Interviewer: The target is a type II toxin-antitoxin system YafQ family toxin from Bacteroidales: MKEIRKTSQFKKDYKRFKNDKEFIATLMGIVKLLAEGNQIPEEYNPHPLKGNWKNFMECHVENDTLLIWFDKENDRIELVRLGSHSELFGKGRKR

The starting antibody Fv, numbered sequentially along each chain, is: VH: EVQLQQSGPELVKPGASVKMSCKASGYPWQRFIVHWVKQKPGQGLEWIGYIFFYNGSTKYNEKFKGKATLTSDKSSSTAYMELSSLASEDSAVYYCARDNSFVKNDYWGQGTLVTVSA VL: NIMMTQSPSSLAVSAGEKVTMSCKSSQSATFQGFDLSFLAWYQQKPGQSPKLLIYWGFIQDSGVPDRFTGSGSGTDFTLTISSVQAEDLAVYYCHQFLFPLTFGGGTKLEIK

Backbone model:
Amino acid sequence: MKEIRKTSQFKKDYKRFKNDKEFIATLMGIVKLLAEGNQIPEEYNPHPLKGNWKNFMECHVENDTLLIWFDKENDRIELVRLGSHSELFGKGRKR
Amino acid sequence: EVQLQQSGPELVKPGASVKMSCKASGYPWQRFIVHWVKQKPGQGLEWIGYIFFYNGSTKYNEKFKGKATLTSDKSSSTAYMELSSLASEDSAVYYCARDNSFVKNDYWGQGTLVTVSA
Amino acid sequence: NIMMTQSPSSLAVSAGEKVTMSCKSSQSATFQGFDLSFLAWYQQKPGQSPKLLIYWGFIQDSGVPDRFTGSGSGTDFTLTISSVQAEDLAVYYCHQFLFPLTFGGGTKLEIK
């Protein structure tokens, strides 16, 4: 399994969802797939980001809530952000 | 709420194939995942594989590759499992189960009994 | 593959007694950094489909009675029923959900 690291901002983002059991089940299920090195299904829309977020990955956890991570080679994943499009990118999202 | 209705029992001969169904109702989530589980009479549970309902992506237990084929039909909310080259060790109850998070099977079908008899 | 070993294979207790049953994995099932385990518990009553009790090692599924608790970490996990009821007659399976997914052999609970 790959090592999962969390940024300080991810830890803050995560606290807002910690009591939503179904969201956490979905989120941690995706993190499990990342740790296993397994593909995230297309329905979560996993894809690389562009511009200022070059080299970061994104997927849709639930509704308008996104997970952003950095996929380092050599068995490490860094969870970077968790939040809505507007919280992460502002209105009129450009990635 | 969410219900998984499985197709009826099958009595089949060795070497035949069978295709069973698992119809979902009451919950229109796009990220619906269907797992399949085998249980021989008086025995435990064995995971076969899963299918991501809306795009057909699959993962199999290596033991069941070549034995089981999982498919789905989004328009009818139905998942299918086909078992090929049936033998006596394939006689079992086969369950389908829903998962929307890859961590839990929170709804189960009633099971489909397959009996392989010469 | 992660092998799951349950013990005892069966036990019988009187209603109202506390029950514990063990599940051991061949590899650690703990998710480092999240205080979660890739482990679930299922109940299967006679003639019925399995029913989810516990996931992520200790989280009760919706509608599961409070008397059912999951605990443990690493390779050692426990399901506890604090005061067994007659309707708890079942086989209990532990399940690890890392690919490839596996179940334990089950613990059959009987009520004297």

Designer: Every structure and binding outcome here comes from prediction rather than measurement.

Interviewer: What happens with serine in place of heavy-chain Phe102, in CDR-H3?

Designer: Predicted affinity is higher, and this candidate becomes the current lead. The ring lies against target Leu33, Pro41 and Tyr44, whereas serine makes no lasting contact. The antibody shifts, bringing heavy-chain Tyr54 into a hydrogen bond with the target's Gln39 backbone and light-chain Phe34 against target Tyr14. Removing bulk may let the other loops settle better.

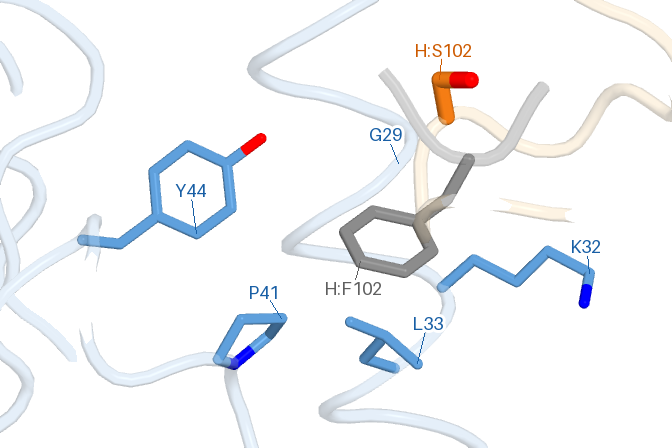
Serine in place of heavy-chain Phe102 near target Leu33, Pro41 and Tyr44, with the old side chain gray, the new one orange and target residues blue. These views use one predicted model apiece and draw its polar contacts as dashes; only those that persist from model to model count as bonds in the text.

Interviewer: And lysine in place of light-chain Leu36, in CDR-L1?

Designer: Computed binding goes down. Leucine covers Ile24 and Met28 on a target helix, while lysine keeps only Met28. A charged side chain probably suits this greasy patch poorly, and leucine stays.

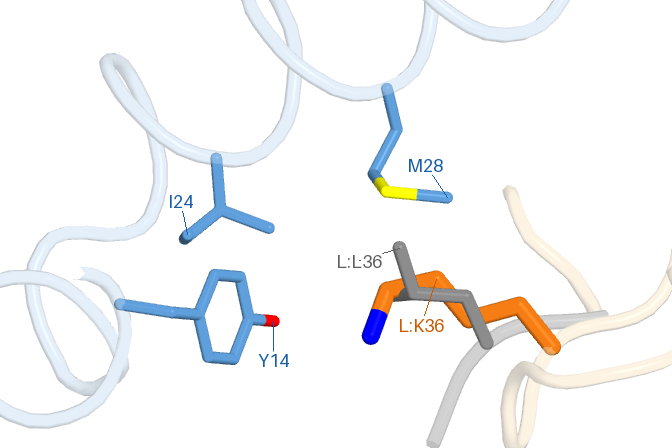
Lysine in place of light-chain Leu36, with target Tyr14, Ile24 and Met28.

Interviewer: How about isoleucine in place of heavy-chain Val103 with tyrosine in place of light-chain Phe31?

Designer: The pair ranks worse and is dropped. Heavy-chain 103 only grazes the target either way. Light-chain Phe31 nestles against target Ile4, Met28 and Val31, but tyrosine holds only Met28. Its hydroxyl may be unwelcome among nonpolar neighbours, though either edit could contribute.

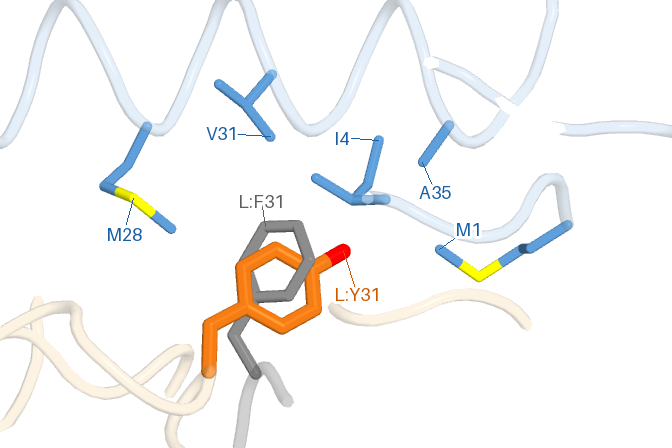
Tyrosine in place of light-chain Phe31, with target Ile4, Met28 and Val31.

Interviewer: What about leucine in place of heavy-chain Phe52, plus alanine in place of light-chain Gly33?

Designer: That is a poorer predicted binder, so the current lead stands. Leucine still meets target Asn38, and alanine keeps glycine's backbone hydrogen bond to target Lys6 while adding some packing there. These contacts don't explain the drop.

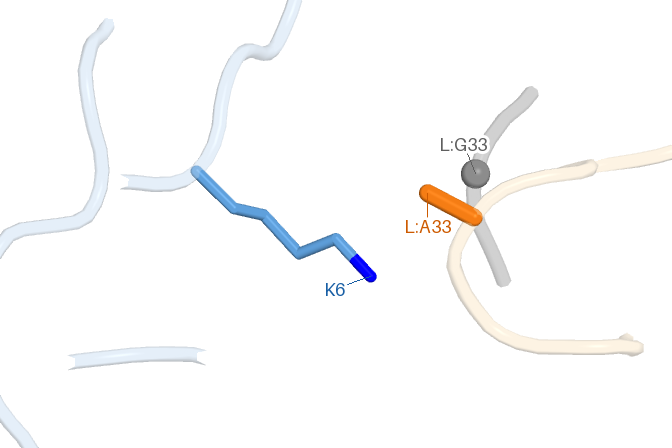
Alanine in place of light-chain Gly33, beside target Lys6.

Interviewer: Suppose we take leucine in place of heavy-chain Arg31 and valine in place of light-chain Phe34?

Designer: Predicted affinity is far lower, and neither is kept. Leucine gives up arginine's salt bridge to target Glu43 and touches Pro41 instead. Light-chain Phe34 spans target Ile4, Lys6, Tyr14 and Met28, while valine reaches only Tyr14, and the neighbouring Gly33 loses its hydrogen bond. Valine looks too small, but both edits may matter.

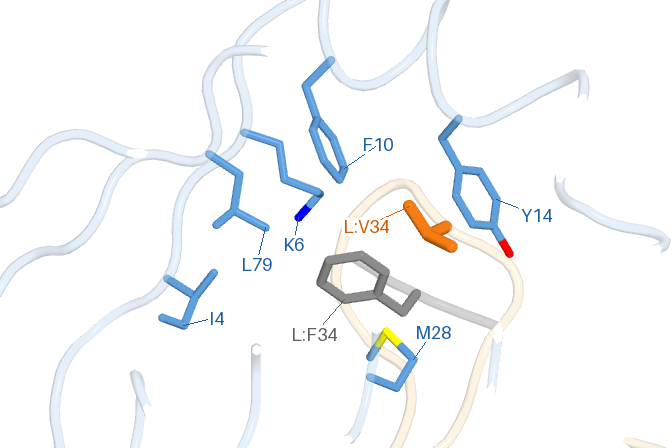
Valine in place of light-chain Phe34, with target Ile4, Lys6, Tyr14 and Met28.

Interviewer: How does glycine in place of heavy-chain Tyr27 fare alongside methionine in place of light-chain Ile59?

Designer: It ranks worse, leaving the current lead unchanged. Glycine loses tyrosine's faint touch on target Glu43. Methionine, in CDR-L2, keeps target Ala25 and adds Lys21. Glycine might loosen CDR-H1, but the contacts give no clear cause.

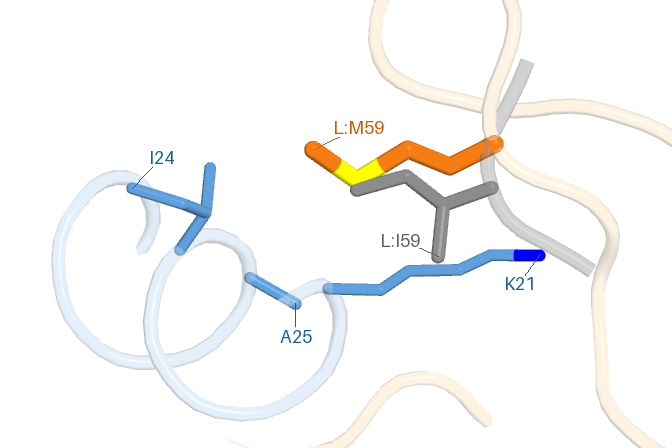
Methionine in place of light-chain Ile59, with target Lys21 and Ala25.

Interviewer: And leucine in place of light-chain Phe97, in CDR-L3?

Designer: Computed binding falls, so phenylalanine stays. The backbone hydrogen bond to target Lys32 survives, but the packing against that lysine goes. The ring probably gives its long hydrocarbon stem a better surface. New hydrogen bonds from heavy-chain Tyr50 to target Glu36 and Asn38 don't compensate.

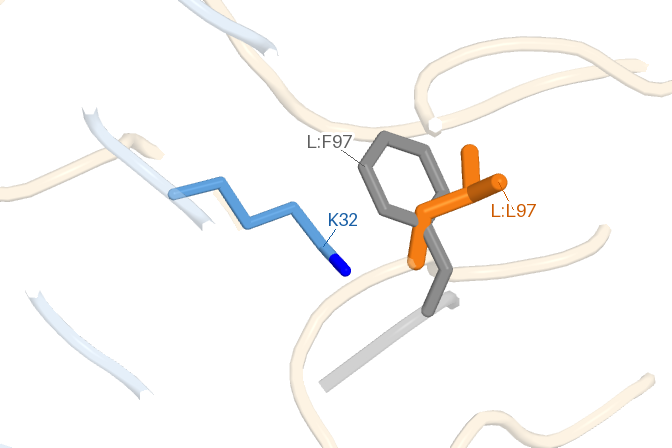
Leucine in place of light-chain Phe97, beside target Lys32.

Interviewer: What follows from tyrosine in place of light-chain Gly33 and aspartate in place of light-chain Phe97?

Designer: This candidate ranks far worse and is discarded. The original residues bond through their backbones to target Lys6 and Lys32, respectively. With no reliable placement of the edited antibody, I can only suggest crowding at Gly33 or the missing ring at Phe97.

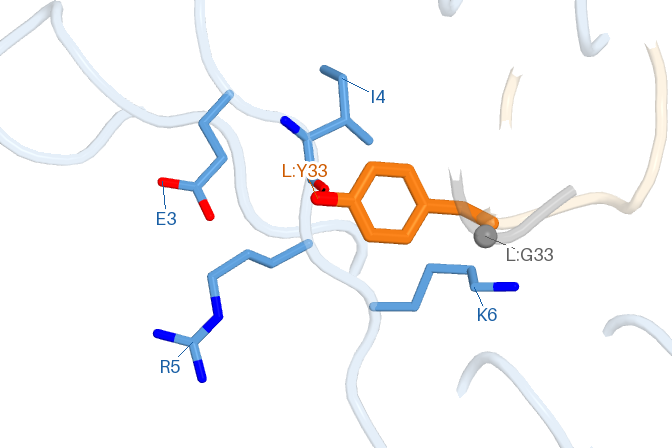
Tyrosine in place of light-chain Gly33, with target Ile4, Arg5 and Lys6.

Interviewer: What about aspartate in place of heavy-chain Arg31 and tyrosine in place of heavy-chain Phe32?

Designer: It is a better predicted binder and becomes the current lead. Aspartate trades the salt bridge with target Glu43 for packing on Pro41 and hydrogen bonds to the backbone of Glu42 and Glu43. Tyrosine brushes Glu43, where phenylalanine has no steady contact, and heavy-chain Ser101 gains a hydrogen bond to target Tyr44. These gains may outweigh the like charges now close together, though neither edit can take sole credit.

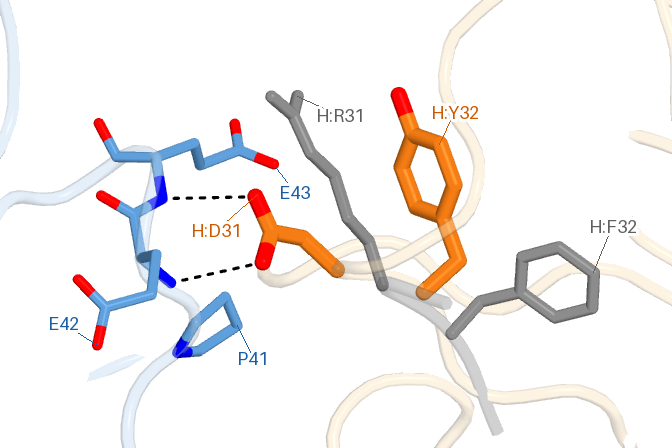
Aspartate and tyrosine in place of heavy-chain Arg31 and Phe32, with target Pro41, Glu42 and Glu43.

Interviewer: Then isoleucine in place of heavy-chain Tyr54, with phenylalanine in place of light-chain Leu98?

Designer: Predicted affinity is lower, and both are set aside. Isoleucine loses tyrosine's packing and hydrogen bond at target Gln39, meeting Glu42 instead. Phenylalanine keeps target Met1 and adds Glu36. I can't separate their effects.

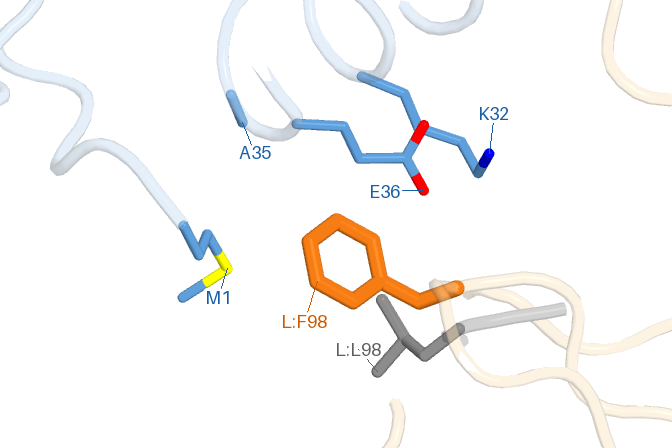
Phenylalanine in place of light-chain Leu98, with target Met1 and Glu36.

Interviewer: How does leucine in place of heavy-chain Lys59 do?

Designer: It ranks worse, so lysine remains. This CDR-H2 lysine only skims target Asn38, and leucine makes no steady contact. Such a small change leaves the outcome largely unexplained.

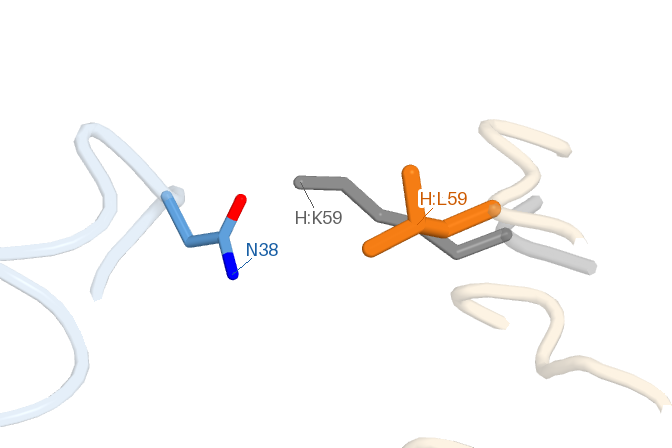
Leucine in place of heavy-chain Lys59, near target Asn38.

Interviewer: And isoleucine in place of light-chain Phe34?

Designer: Computed binding drops sharply, and the ring stays. Isoleucine keeps target Lys6 and Tyr14 but loses Ile4 and Met28. The antibody shifts, and light-chain Gly33 loses its bond to Lys6. A branched side chain apparently cannot bridge the target's strand and helices as the ring does.

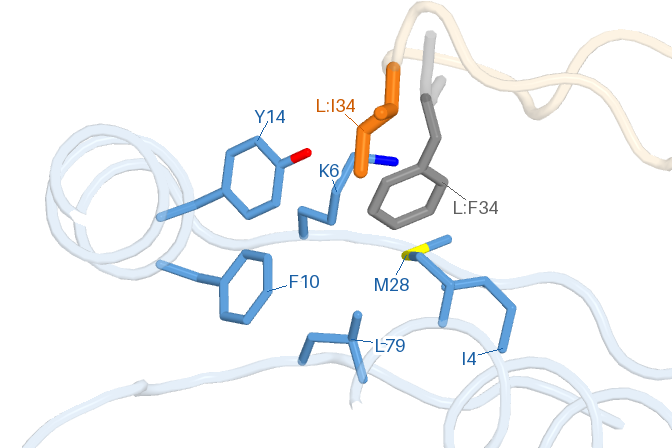
Isoleucine in place of light-chain Phe34, with target Ile4, Lys6, Tyr14 and Met28.

Interviewer: What about valine in place of heavy-chain Tyr54?

Designer: Predicted affinity is about the same, and the current lead is retained. Valine loses the contacts with target Gln39, and heavy-chain Ser101 lets go of target Tyr44, while heavy-chain Ser102 gains a backbone hydrogen bond to target Lys32. The Gln39 bond seems dispensable, so losing it may not explain the earlier isoleucine pairing.

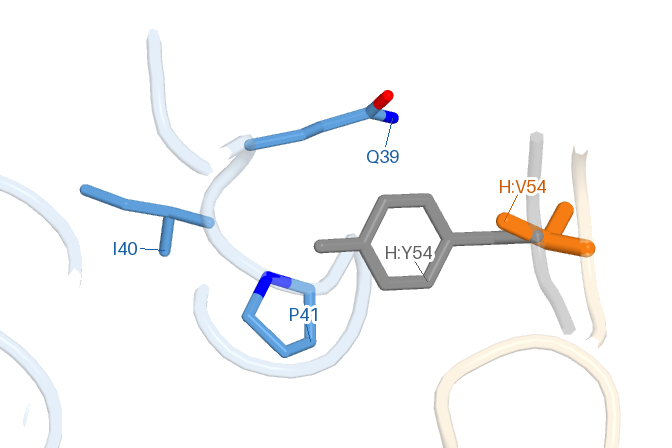
Valine in place of heavy-chain Tyr54, with target Gln39, Ile40 and Pro41.

Interviewer: And leucine in place of light-chain Ile59?

Designer: That makes a poorer predicted binder, so isoleucine stays. It now touches target Lys21 and Ala25, whereas leucine keeps only Lys21, and light-chain Phe34 slips off target Ile4. Branching nearer the backbone may fit this helix better.

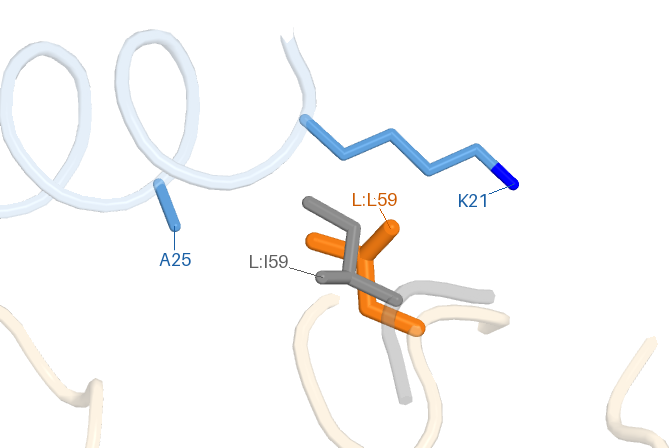
Leucine in place of light-chain Ile59, with target Lys21 and Ala25.

Interviewer: How does leucine in place of light-chain Phe34 compare?

Designer: It ranks far worse than the current lead and is dropped. Like isoleucine, it holds target Lys6 and Tyr14 but misses Ile4 and Met28, and light-chain Gly33 loses its hydrogen bond. Being hydrophobic seems insufficient here without the ring's reach and flat shape.

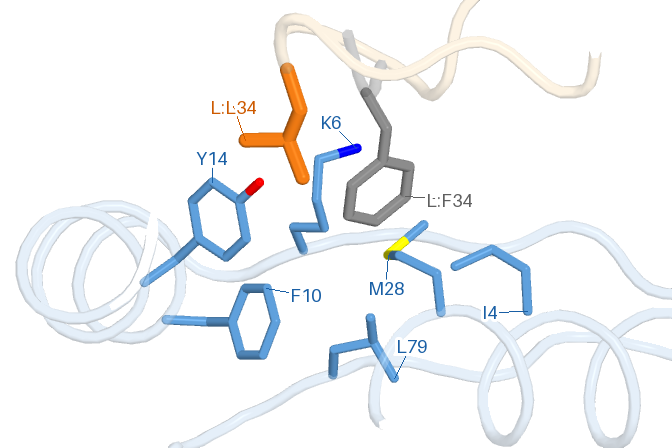
Leucine in place of light-chain Phe34, with target Ile4, Lys6, Tyr14 and Met28.

Interviewer: What happens with arginine in place of light-chain Phe31?

Designer: Predicted affinity is much lower, so phenylalanine is kept. Its packing on target Ile4, Met28 and Val31 disappears, arginine finds no stable partner, and the antibody moves. The patch probably cannot accommodate a charge, and nearby target Lys32 may repel it.

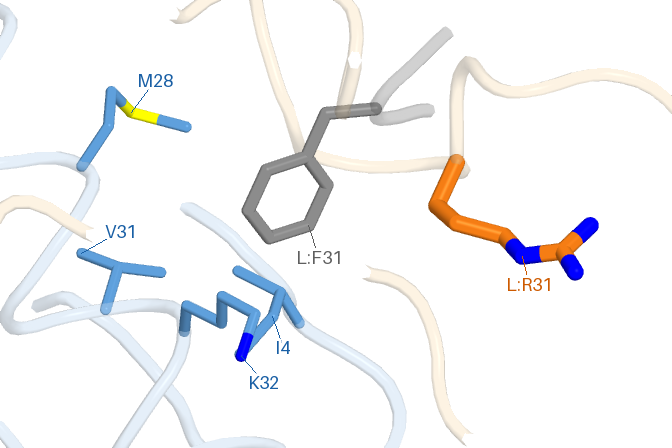
Arginine in place of light-chain Phe31, with target Ile4, Met28, Val31 and Lys32.

Interviewer: And phenylalanine in place of light-chain Trp56, in CDR-L2?

Designer: Computed binding goes down steeply. Tryptophan lies along the target helix across Ala25, Met28 and Lys32. The smaller ring loses Lys32 and the antibody shifts, suggesting that tryptophan's broad face helps hold it in position. Tryptophan stays.

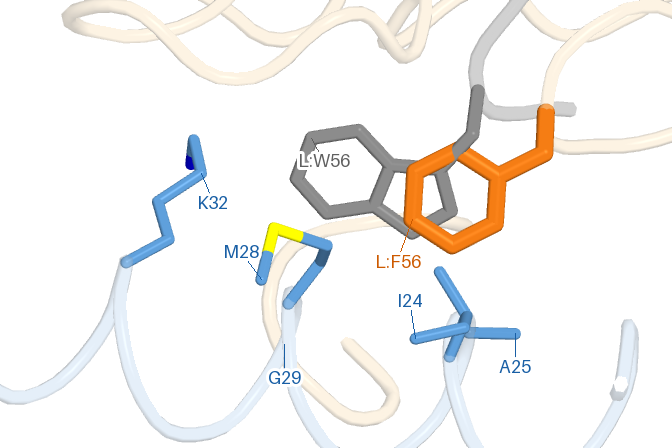
Phenylalanine in place of light-chain Trp56, with target Ala25, Met28 and Lys32.

Interviewer: Which candidate is best overall?

Designer: The one with serine in place of Phe102, aspartate in place of Arg31 and tyrosine in place of Phe32, all heavy-chain edits. It ranks better than the start, with moderate confidence in its predicted interface: VH: EVQLQQSGPELVKPGASVKMSCKASGYPWQDYIVHWVKQKPGQGLEWIGYIFFYNGSTKYNEKFKGKATLTSDKSSSTAYMELSSLASEDSAVYYCARDNSSVKNDYWGQGTLVTVSA VL: NIMMTQSPSSLAVSAGEKVTMSCKSSQSATFQGFDLSFLAWYQQKPGQSPKLLIYWGFIQDSGVPDRFTGSGSGTDFTLTISSVQAEDLAVYYCHQFLFPLTFGGGTKLEIK

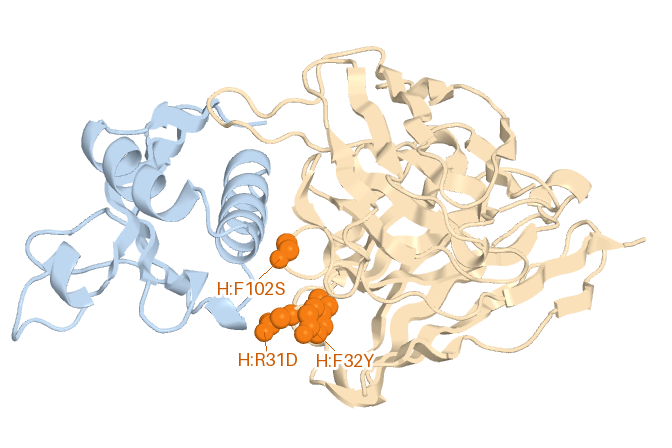
The whole final complex, with the target pale blue, the binder pale orange and side chains that differ from the start as orange spheres.

Interviewer: What does this target want from a binder?

Designer: The predictions favor large aromatic side chains around target Ile4, Tyr14, Met28, Val31 and Lys32, supplied by light-chain Phe31, Phe34 and Trp56, with Phe97 also against Lys32. Light-chain Leu36 and Ile59 add nonpolar cover along the helix, and Gly33 offers a backbone bond to target Lys6. On the heavy chain, they favor small, polar serine at 102, and Asp31 together with Tyr32 near target Pro41 to Glu43, while position 54 tolerates valine. They disfavor charges on the hydrophobic patch and smaller replacements for the light-chain rings, even when new hydrogen bonds appear elsewhere.